Interviewer: How does an antibody grip a site that combines a proline-rich loop, helices bearing small polar and nonpolar side chains, and a short strand? The target is 3-hydroxyacyl-CoA dehydrogenase from Demequina, possibly just one domain of it.

The target sequence is: MSAEPAWAPRPPRADIYGRTRATLGDPTPLACTCALTAIEVVHGGEGLDTLLRWITPEVRERLARQHSLAHRLGRRGGIPARIVRARSCRVSPTATEIAAVARIGDRVHAVAIRLEDLAGRWVITVLDIG

The starting Fv, numbered sequentially along each chain, is: VH: QVQLVQSGAEVKKPGSSVKVSCKSSGGFRPLPAMSWVRQAPGQGLDWMGGINIALSKTAYAQKFQGRVTISADIFSNTAYMELNSLTSEDTAVYFCARLQIKDGSYYMDVWGQGTTVTVSS VL: QSALTQPPAVSGTPGQRVTISCSGSDSNIGSNGVNWYQQFPGTAPKLLIYSNNKRPSVVPDRFSGSKSGTSASLAISGLQSEDEAEYYCAAWDSNGTTYVFGGGTQLTVL

A model of the two together, with the target as the first chain:
């Protein structure tokens, strides 16, 4: 039986014994990498499956609907995008809000992200691309 | 369609440091990691370490532990490998490569063009 | 002293089938998928086989991989002069928490 490397992605187990469990670290890299994938998806590209463990079912359904609409309009992703900057605000031990600025094509968009600590991992509960 | 473009060749003196960059044209995504592999002249491939950018976690081969720092800047879509305390044995081509974790294996599906680092007096 | 052992060289003639062996241990090949990389002189390696026997769509089907226990094999059927290159097997090694390559095999097409 082999162990995965410490840096490989895996969901952490929920802490069933702790009234006080370790506070999760800064989710900004996770949020930004997920946001780039979400931008690709809403423009008709691939990658929704890579988001599934990091987003709520409600966010997933919204992204899937936007993806389907993009496909009906003939869009298949590939639009250049990057996150120009992000500011995070830890609003509680279990919630962080991130305001990001994305360049999508030749235009700048606001991206609002909320993450919550659900069962010992960050999960995106709000992902709004302006 | 992702391309990895590395910084140019470097000539360094023993005892100094080098920092090689690797820019991803598609940006970073939550599952793939970025690895660094080097190849000394006439030698095989030698994995140095990697970074899972989304989780901010690094792993280093034991041979390089303590001398190498791997990092990434999600705003410039660029990963970095810095190697300290250079000796002539560090003369090599340094590659970045995107590491996939799928179907029970860890494999590098996209490679940068390589960066030659020469360490001499 | 690569963690994975490959023969340093193999050769064949056009049209022949050749194999390249790769021997490892329980903590690498025995527990994790085996990958193969092809490298031409002066270029970066290229993924040839992943997860023991899976092939990227751009790789011709005359390349195939297999694994048994702690050993793996790359087979090249219908050998062509363009297949002359260095071939590396590789796998994650759970014991050392590291990625390991074989020492490489130079394939010569006679």
């Amino acid at each position: 039986m082999s162990a995965e490397p410490a840096w490989a992605p895996r969901p952490p187990r929920a802490d069933i014994y702790g009234r006080t469990r370790a506070t999760l670290g800064d989710p900004t890299p996770l949020a930004c990498t997920c946001a780039l994938t979400a931008i690709e998806v809403v423009h008709g590209g691939e990658g929704l499956d890579t988001l599934l463990r990091w987003i709520t079912p409600e966010v997933r359904e919204r992204l899937a609907r936007q993806h389907s609409l993009a496909h009906r309009l003939g869009r298949r992703g590939g639009i250049p995008a990057r996150i120009v900057r992000a500011r995070s605000c830890r609003v509680s031990p279990t919630a962080t809000e991130i305001a990001a600025v994305a360049r999508i094509g030749d235009r700048v968009h606001a991206v609002a992200i909320r993450l919550e600590d659900l069962a010992g991992r960050w999960v995106i509960t709000v992902l709004d691309i302006g | 369609q992702v391309q990895l473009v590395q910084s140019g060749a470097e000539v360094k003196k023993p005892g100094s440091s080098v920092k090689v960059s690797c820019k991803s044209s598609g940006g970073f995504r939550p599952l793939p990691a970025m690895s660094w592999v080097r190849q000394a002249p006439g030698q095989g491939l030698d994995w140095m370490g990697g970074i899972n950018i989304a989780l901010s976690k690094t792993a280093y081969a034991q041979k390089f532990q303590g001398r190498v720092t791997i990092s990434a800047d999600i705003f410039s879509n660029t990963a970095y490998m810095e190697l300290n305390s250079l000796t002539s044995e560090d003369t090599a081509v340094y590659f970045c490569a995107r590491l996939q974790i799928k179907d029970g294996s860890y494999y590098m599906d996209v490679w940068g063009q390589g960066t030659t680092v020469t360490v001499s007096s | 002293q690569s963690a994975l052992t490959q023969p340093p060289a193999v050769s064949g003639t056009p049209g022949q089938r050749v194999t390249i062996s790769c021997s490892g241990s329980d903590s690498n090949i025995g527990s994790n998928g085996v990958n193969w990389y092809q490298q031409f002189p002066g270029t970066a390696p290229k993924l040839l086989i992943y997860s023991n026997n899976k092939r990227p769509s751009v790789v011709p089907d005359r390349f195939s991989g297999s694994k048994s226990g702690t050993s793996a094999s790359l087979a090249i059927s219908g050998l062509q002069s363009e297949d002359e290159a260095e071939y590396y097997c590789a796998a994650w090694d759970s014991n050392g928490t590291t990625y390991v390559f074989g020492g490489g095999t130079q394939l010569t097409v006679l």

Designer: Such a surface offers nonpolar patches to cover and backbone groups to hydrogen-bond. All structures and outcomes here are computed, not measured.

At the start, the target's Trp7 lies among heavy Ala33, Trp47, Asn52, Lys57, Ala59 and Leu99 and light Trp92. Heavy CDR-H1 and CDR-H2 meet the helices, while heavy framework Phe75 lies along the strand.

Interviewer: What happens with heavy I53S, T58M and Y106M plus light N32H?

Designer: Heavy Tyr106 rests on the target's Pro5. The others make glancing contacts: heavy Ile53 with Pro29 and Thr33, heavy Thr58 with Trp7, and light Asn32 with Ser2. The modelled interface deteriorates sharply, leaving no reliable pose. Losing an aromatic ring against proline may matter, but the mutations cannot be judged separately.

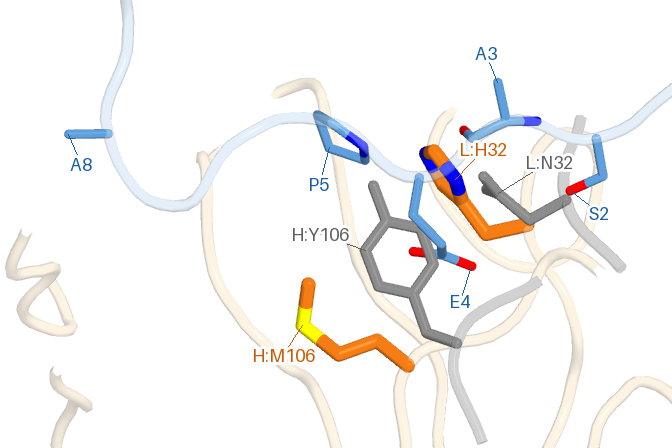
Heavy Y106M and light N32H near target Ser2, Pro5 and Ala8, with old side chains gray, new ones orange and target residues blue. Each close-up shows one of several predicted models, with close polar atoms joined by dashes; the text goes by what most predictions agree on, which may be fewer bonds.

Interviewer: What about heavy R29G alone?

Designer: Arg29, in CDR-H1, lies against the target's helical Thr37. Glycine is predicted to impair binding greatly. Its contacts are uncertain, but it removes the side chain and loosens the backbone, and either could be costly.

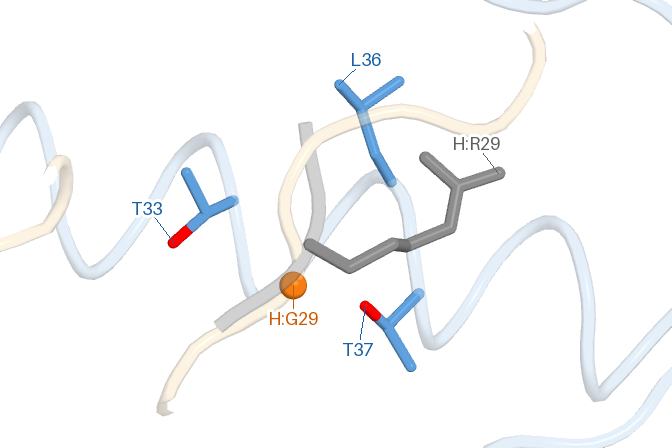
Heavy R29G near target Thr33, Leu36 and Thr37.

Interviewer: And glycine next door, heavy F28G?

Designer: Phe28 only grazes the target's Thr33 and Leu36. The modelled interface deteriorates severely, with no settled placement. Such light contact hardly explains that, so perhaps the ring supports the shape of CDR-H1.

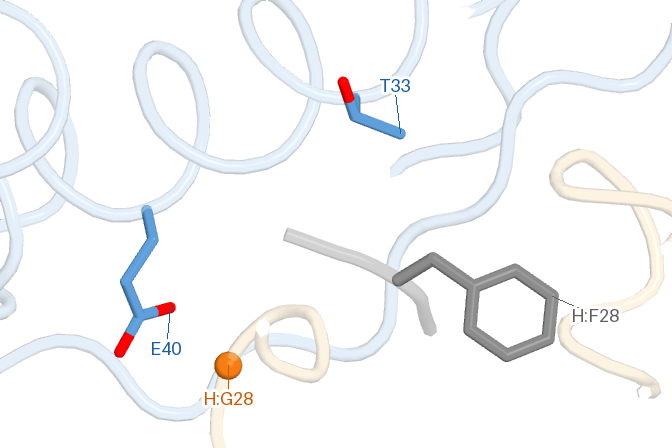
Heavy F28G, overlaid on the earlier pose, near target Thr33 and Glu40.

Interviewer: Suppose heavy F28I, R29E, L99F and Y106V come together.

Designer: Phe28 and Arg29 face the helix, while in CDR-H3 Leu99 meets the target's Trp7 and Tyr106 its Pro5. This variant is predicted to impair binding badly, and its pose is unclear. It reverses a charge and reshapes side chains at both the helix and the loop, so no single cause stands out.

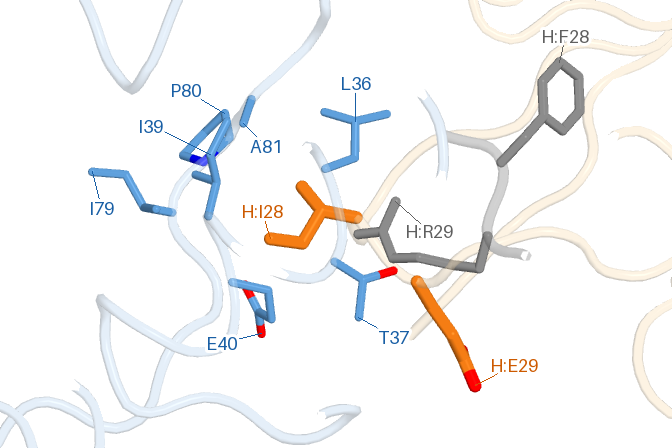
Heavy F28I and R29E, overlaid on the earlier pose, near target Leu36, Thr37 and Glu40.

Interviewer: How does heavy R29L fare?

Designer: It trades the arginine against the target's Thr37 for a branched hydrocarbon. The modelled interface deteriorates steeply, and no dependable contacts emerge. Taken with glycine, this suggests that nonpolar bulk is insufficient and that arginine's reach or polar tip matters.

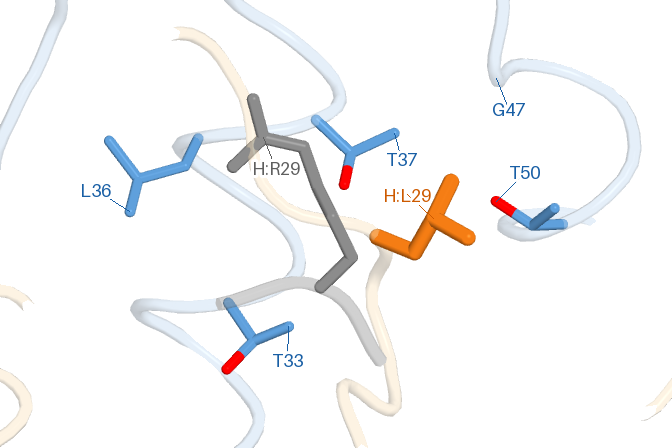
Heavy R29L near target Thr33, Leu36, Thr37 and Thr50.

Interviewer: What does heavy L31F do?

Designer: Leu31, also in CDR-H1, sits against the target's Thr50. Phenylalanine is predicted to impair binding. The pose is uncertain, though a broad, rigid ring may fit this spot less well than leucine.

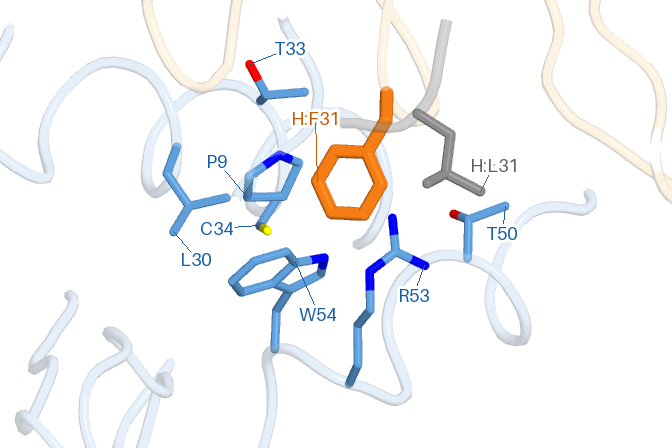
Heavy L31F near target Pro9, Thr50 and Trp54.

Interviewer: Consider heavy F28N, N52D, L55E and L99Y.

Designer: Phe28 skims the helix and Leu99 contacts the target's Trp7. In CDR-H2, Asn52 both leans on Trp7 and hydrogen-bonds to its backbone, while Leu55 covers Pro9. The modelled interface deteriorates greatly, without a clear pose. Aspartate lacks asparagine's side-chain hydrogen-bond donor, which is one possible cause among several.

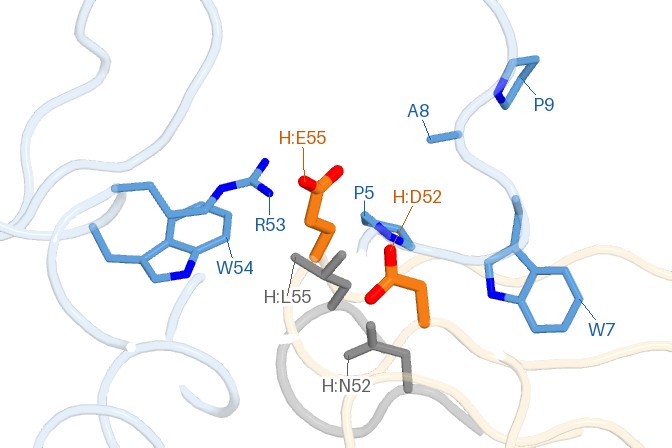
Heavy L55E and N52D near target Trp7, Pro9, Arg53 and Trp54.

Interviewer: And heavy L55A by itself?

Designer: That shortens the side chain lying on the target's Pro9. Binding is predicted to be heavily impaired. I cannot place the alanine reliably, but a methyl group may be too short to reach the target.

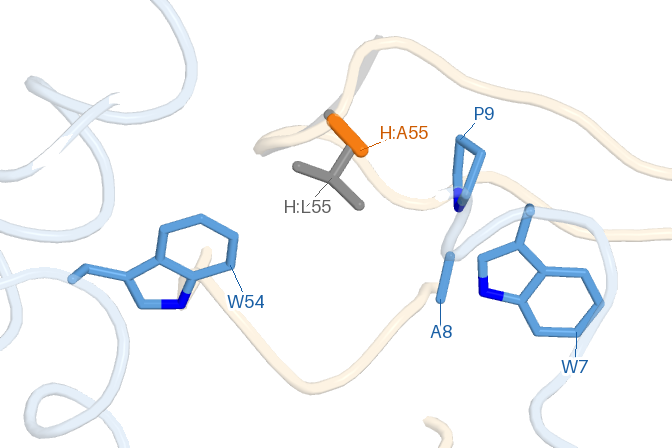
Heavy L55A near target Trp7, Pro9 and Trp54.

Interviewer: What comes of heavy R29M, S56T and Y106V with light S94D?

Designer: Heavy Arg29 contacts the target's Thr37, heavy Ser56 brushes Pro29, and heavy Tyr106 covers Pro5. Light Ser94 hydrogen-bonds to the backbone of Ala3. The modelled interface deteriorates markedly, and the contacts are unresolved. This fits the earlier arginine replacements, although the other mutations may contribute.

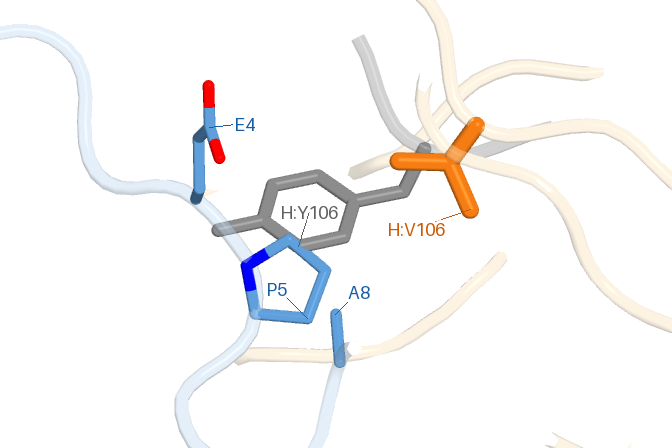
Heavy Y106V near target Glu4, Pro5 and Ala8.

Interviewer: Take heavy I51F.

Designer: Ile51, in CDR-H2, has only marginal contact with the target's Trp7. The mutation is predicted to impair binding severely, with no trustworthy pose. Direct contacts do not account for this; the ring might crowd the antibody's own interior.

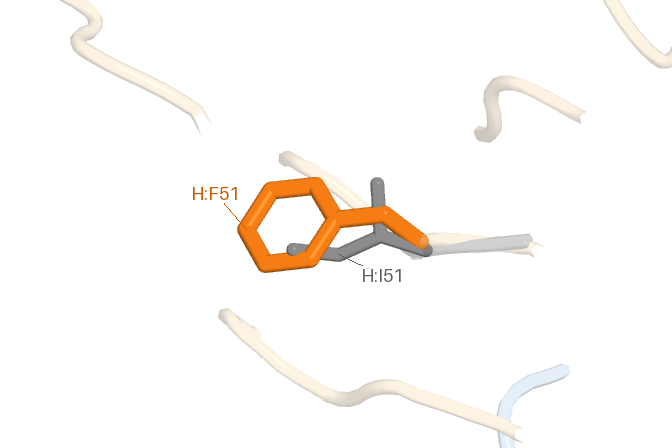
Heavy I51F, overlaid on the earlier pose, with no target residue close enough to draw.

Interviewer: How about heavy A59Y?

Designer: Ala59 is part of the wall around the target's Trp7. With tyrosine, the modelled interface deteriorates. Its placement is doubtful, but a large ring could take up space that the tryptophan needs.

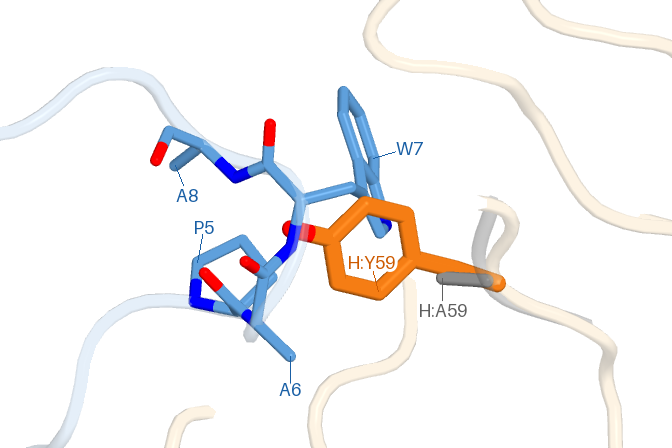
Heavy A59Y, overlaid on the earlier pose, near target Pro5, Ala6 and Trp7.

Interviewer: What follows from heavy R29K, L31D, A54L and I101G?

Designer: Arg29 and Leu31 meet the target's Thr37 and Thr50, and Ile101 grazes Ala8. Ala54 nestles against Leu30, their backbones joined by a hydrogen bond. The set is predicted to impair binding greatly, and the pose is undefined. Crowding that backbone bond or burying aspartate could be responsible, so lysine is not fairly tested.

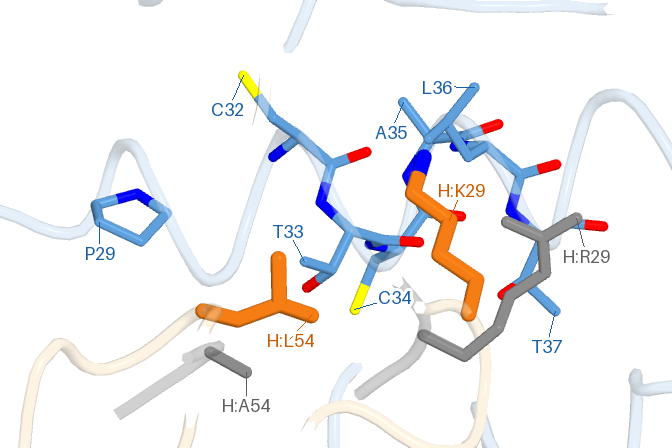
Heavy A54L and R29K, overlaid on the earlier pose, near target Pro29, Thr33 and Thr37.

Interviewer: And heavy P30K?

Designer: Pro30, in CDR-H1, fits against the target's Thr33 and Cys34. The modelled interface deteriorates drastically, leaving the contacts uncertain. A flexible, charged lysine probably supplies neither proline's compact surface nor its backbone restraint.

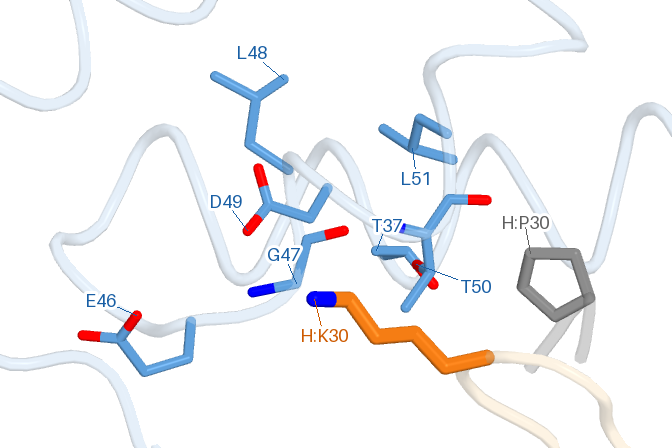
Heavy P30K, overlaid on the earlier pose, near target Thr37, Asp49 and Thr50.

Interviewer: What about heavy P32H?

Designer: Pro32, in the same loop, has no consistent contact with the target. The modelled interface improves greatly, and this variant replaces the starting design as the running best. His32 makes no lasting contact either, but heavy Ile101 now lies against the target's Trp7. The effect seems indirect: releasing proline's restraint may let the loops settle differently.

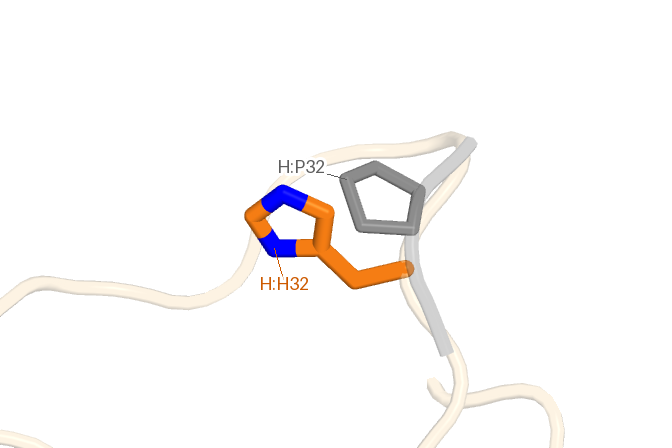
Heavy P32H, with no target residue close enough to draw.

Interviewer: Keeping His32, what do heavy I51L, L55E and M108F plus light T97D do?

Designer: In the running best, heavy Leu55 touches the target's Pro9 and Trp54. Heavy Ile51, heavy Met108 and light Thr97 have no persistent target contact. The combination is predicted to improve binding and is carried forward.

Light Asp97, in CDR-L3, now hydrogen-bonds to the backbone of the target's Ala6 and, through its own backbone, to Trp7. Heavy Glu55 keeps Trp54 but gives up Pro9, heavy Leu51 brushes Trp7, and heavy Phe108 stays clear of the target. Heavy Pro30 and Leu31 gain contact with Trp54, while heavy Ile101 leaves Trp7.

The added hydrogen bonds plausibly help, but no mutation is isolated. L55E also appears in an earlier, much poorer variant, so its value may depend on its surroundings.

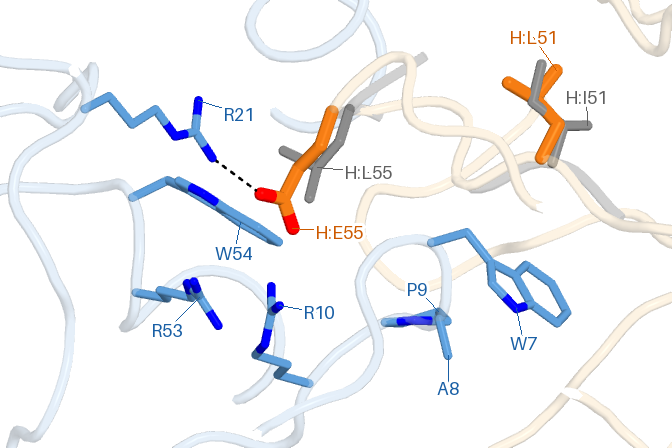
Heavy L55E and I51L near target Trp7, Pro9, Arg53 and Trp54.

Interviewer: Which design is best overall?

Designer: That one, with heavy P32H, I51L, L55E and M108F and light T97D. Its modelled interface is greatly improved over the start and is predicted with confidence.

Its sequence is: VH: QVQLVQSGAEVKKPGSSVKVSCKSSGGFRPLHAMSWVRQAPGQGLDWMGGLNIAESKTAYAQKFQGRVTISADIFSNTAYMELNSLTSEDTAVYFCARLQIKDGSYYFDVWGQGTTVTVSS VL: QSALTQPPAVSGTPGQRVTISCSGSDSNIGSNGVNWYQQFPGTAPKLLIYSNNKRPSVVPDRFSGSKSGTSASLAISGLQSEDEAEYYCAAWDSNGDTYVFGGGTQLTVL

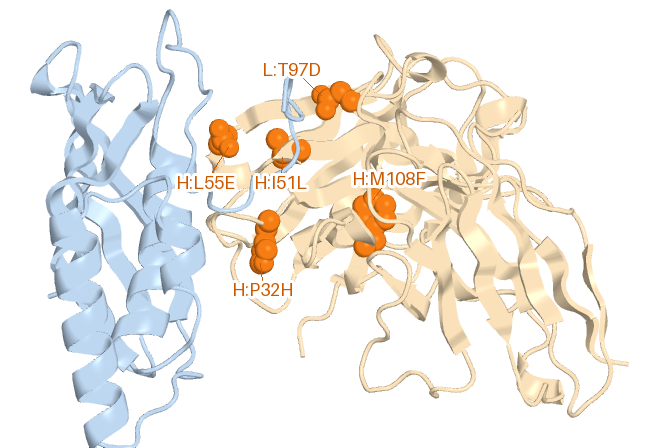
The final complex, with the target pale blue, the binder pale orange and side chains that differ from the start as orange spheres.

Interviewer: So what does this target want from a binder?

Designer: The predictions favor enclosing the target's Trp7 with small heavy Ala33 and Ala59, the larger heavy Trp47, Lys57 and Leu99, and light Trp92. Heavy Asn52 and Tyr106 and light Asp97 supply hydrogen bonds to that loop's backbone.

At the helices, they favor heavy Arg29, which in the final model hydrogen-bonds to the backbone of the target's Leu36, together with compact Pro30, aliphatic Leu31 and small Ala54. Heavy position 55 appears to need more reach than alanine offers. Heavy framework Ile74 and Phe75, never varied, add nonpolar contact at the target's Cys32 and along the strand from Ile83 to Ala86.

Just behind the interface, the predictions favor histidine over proline at heavy 32 and keeping heavy Phe28. They argue against glycine at heavy 28 or 29, leucine at 29, lysine at 30, and the aromatic rings tried at 31, 51 and 59.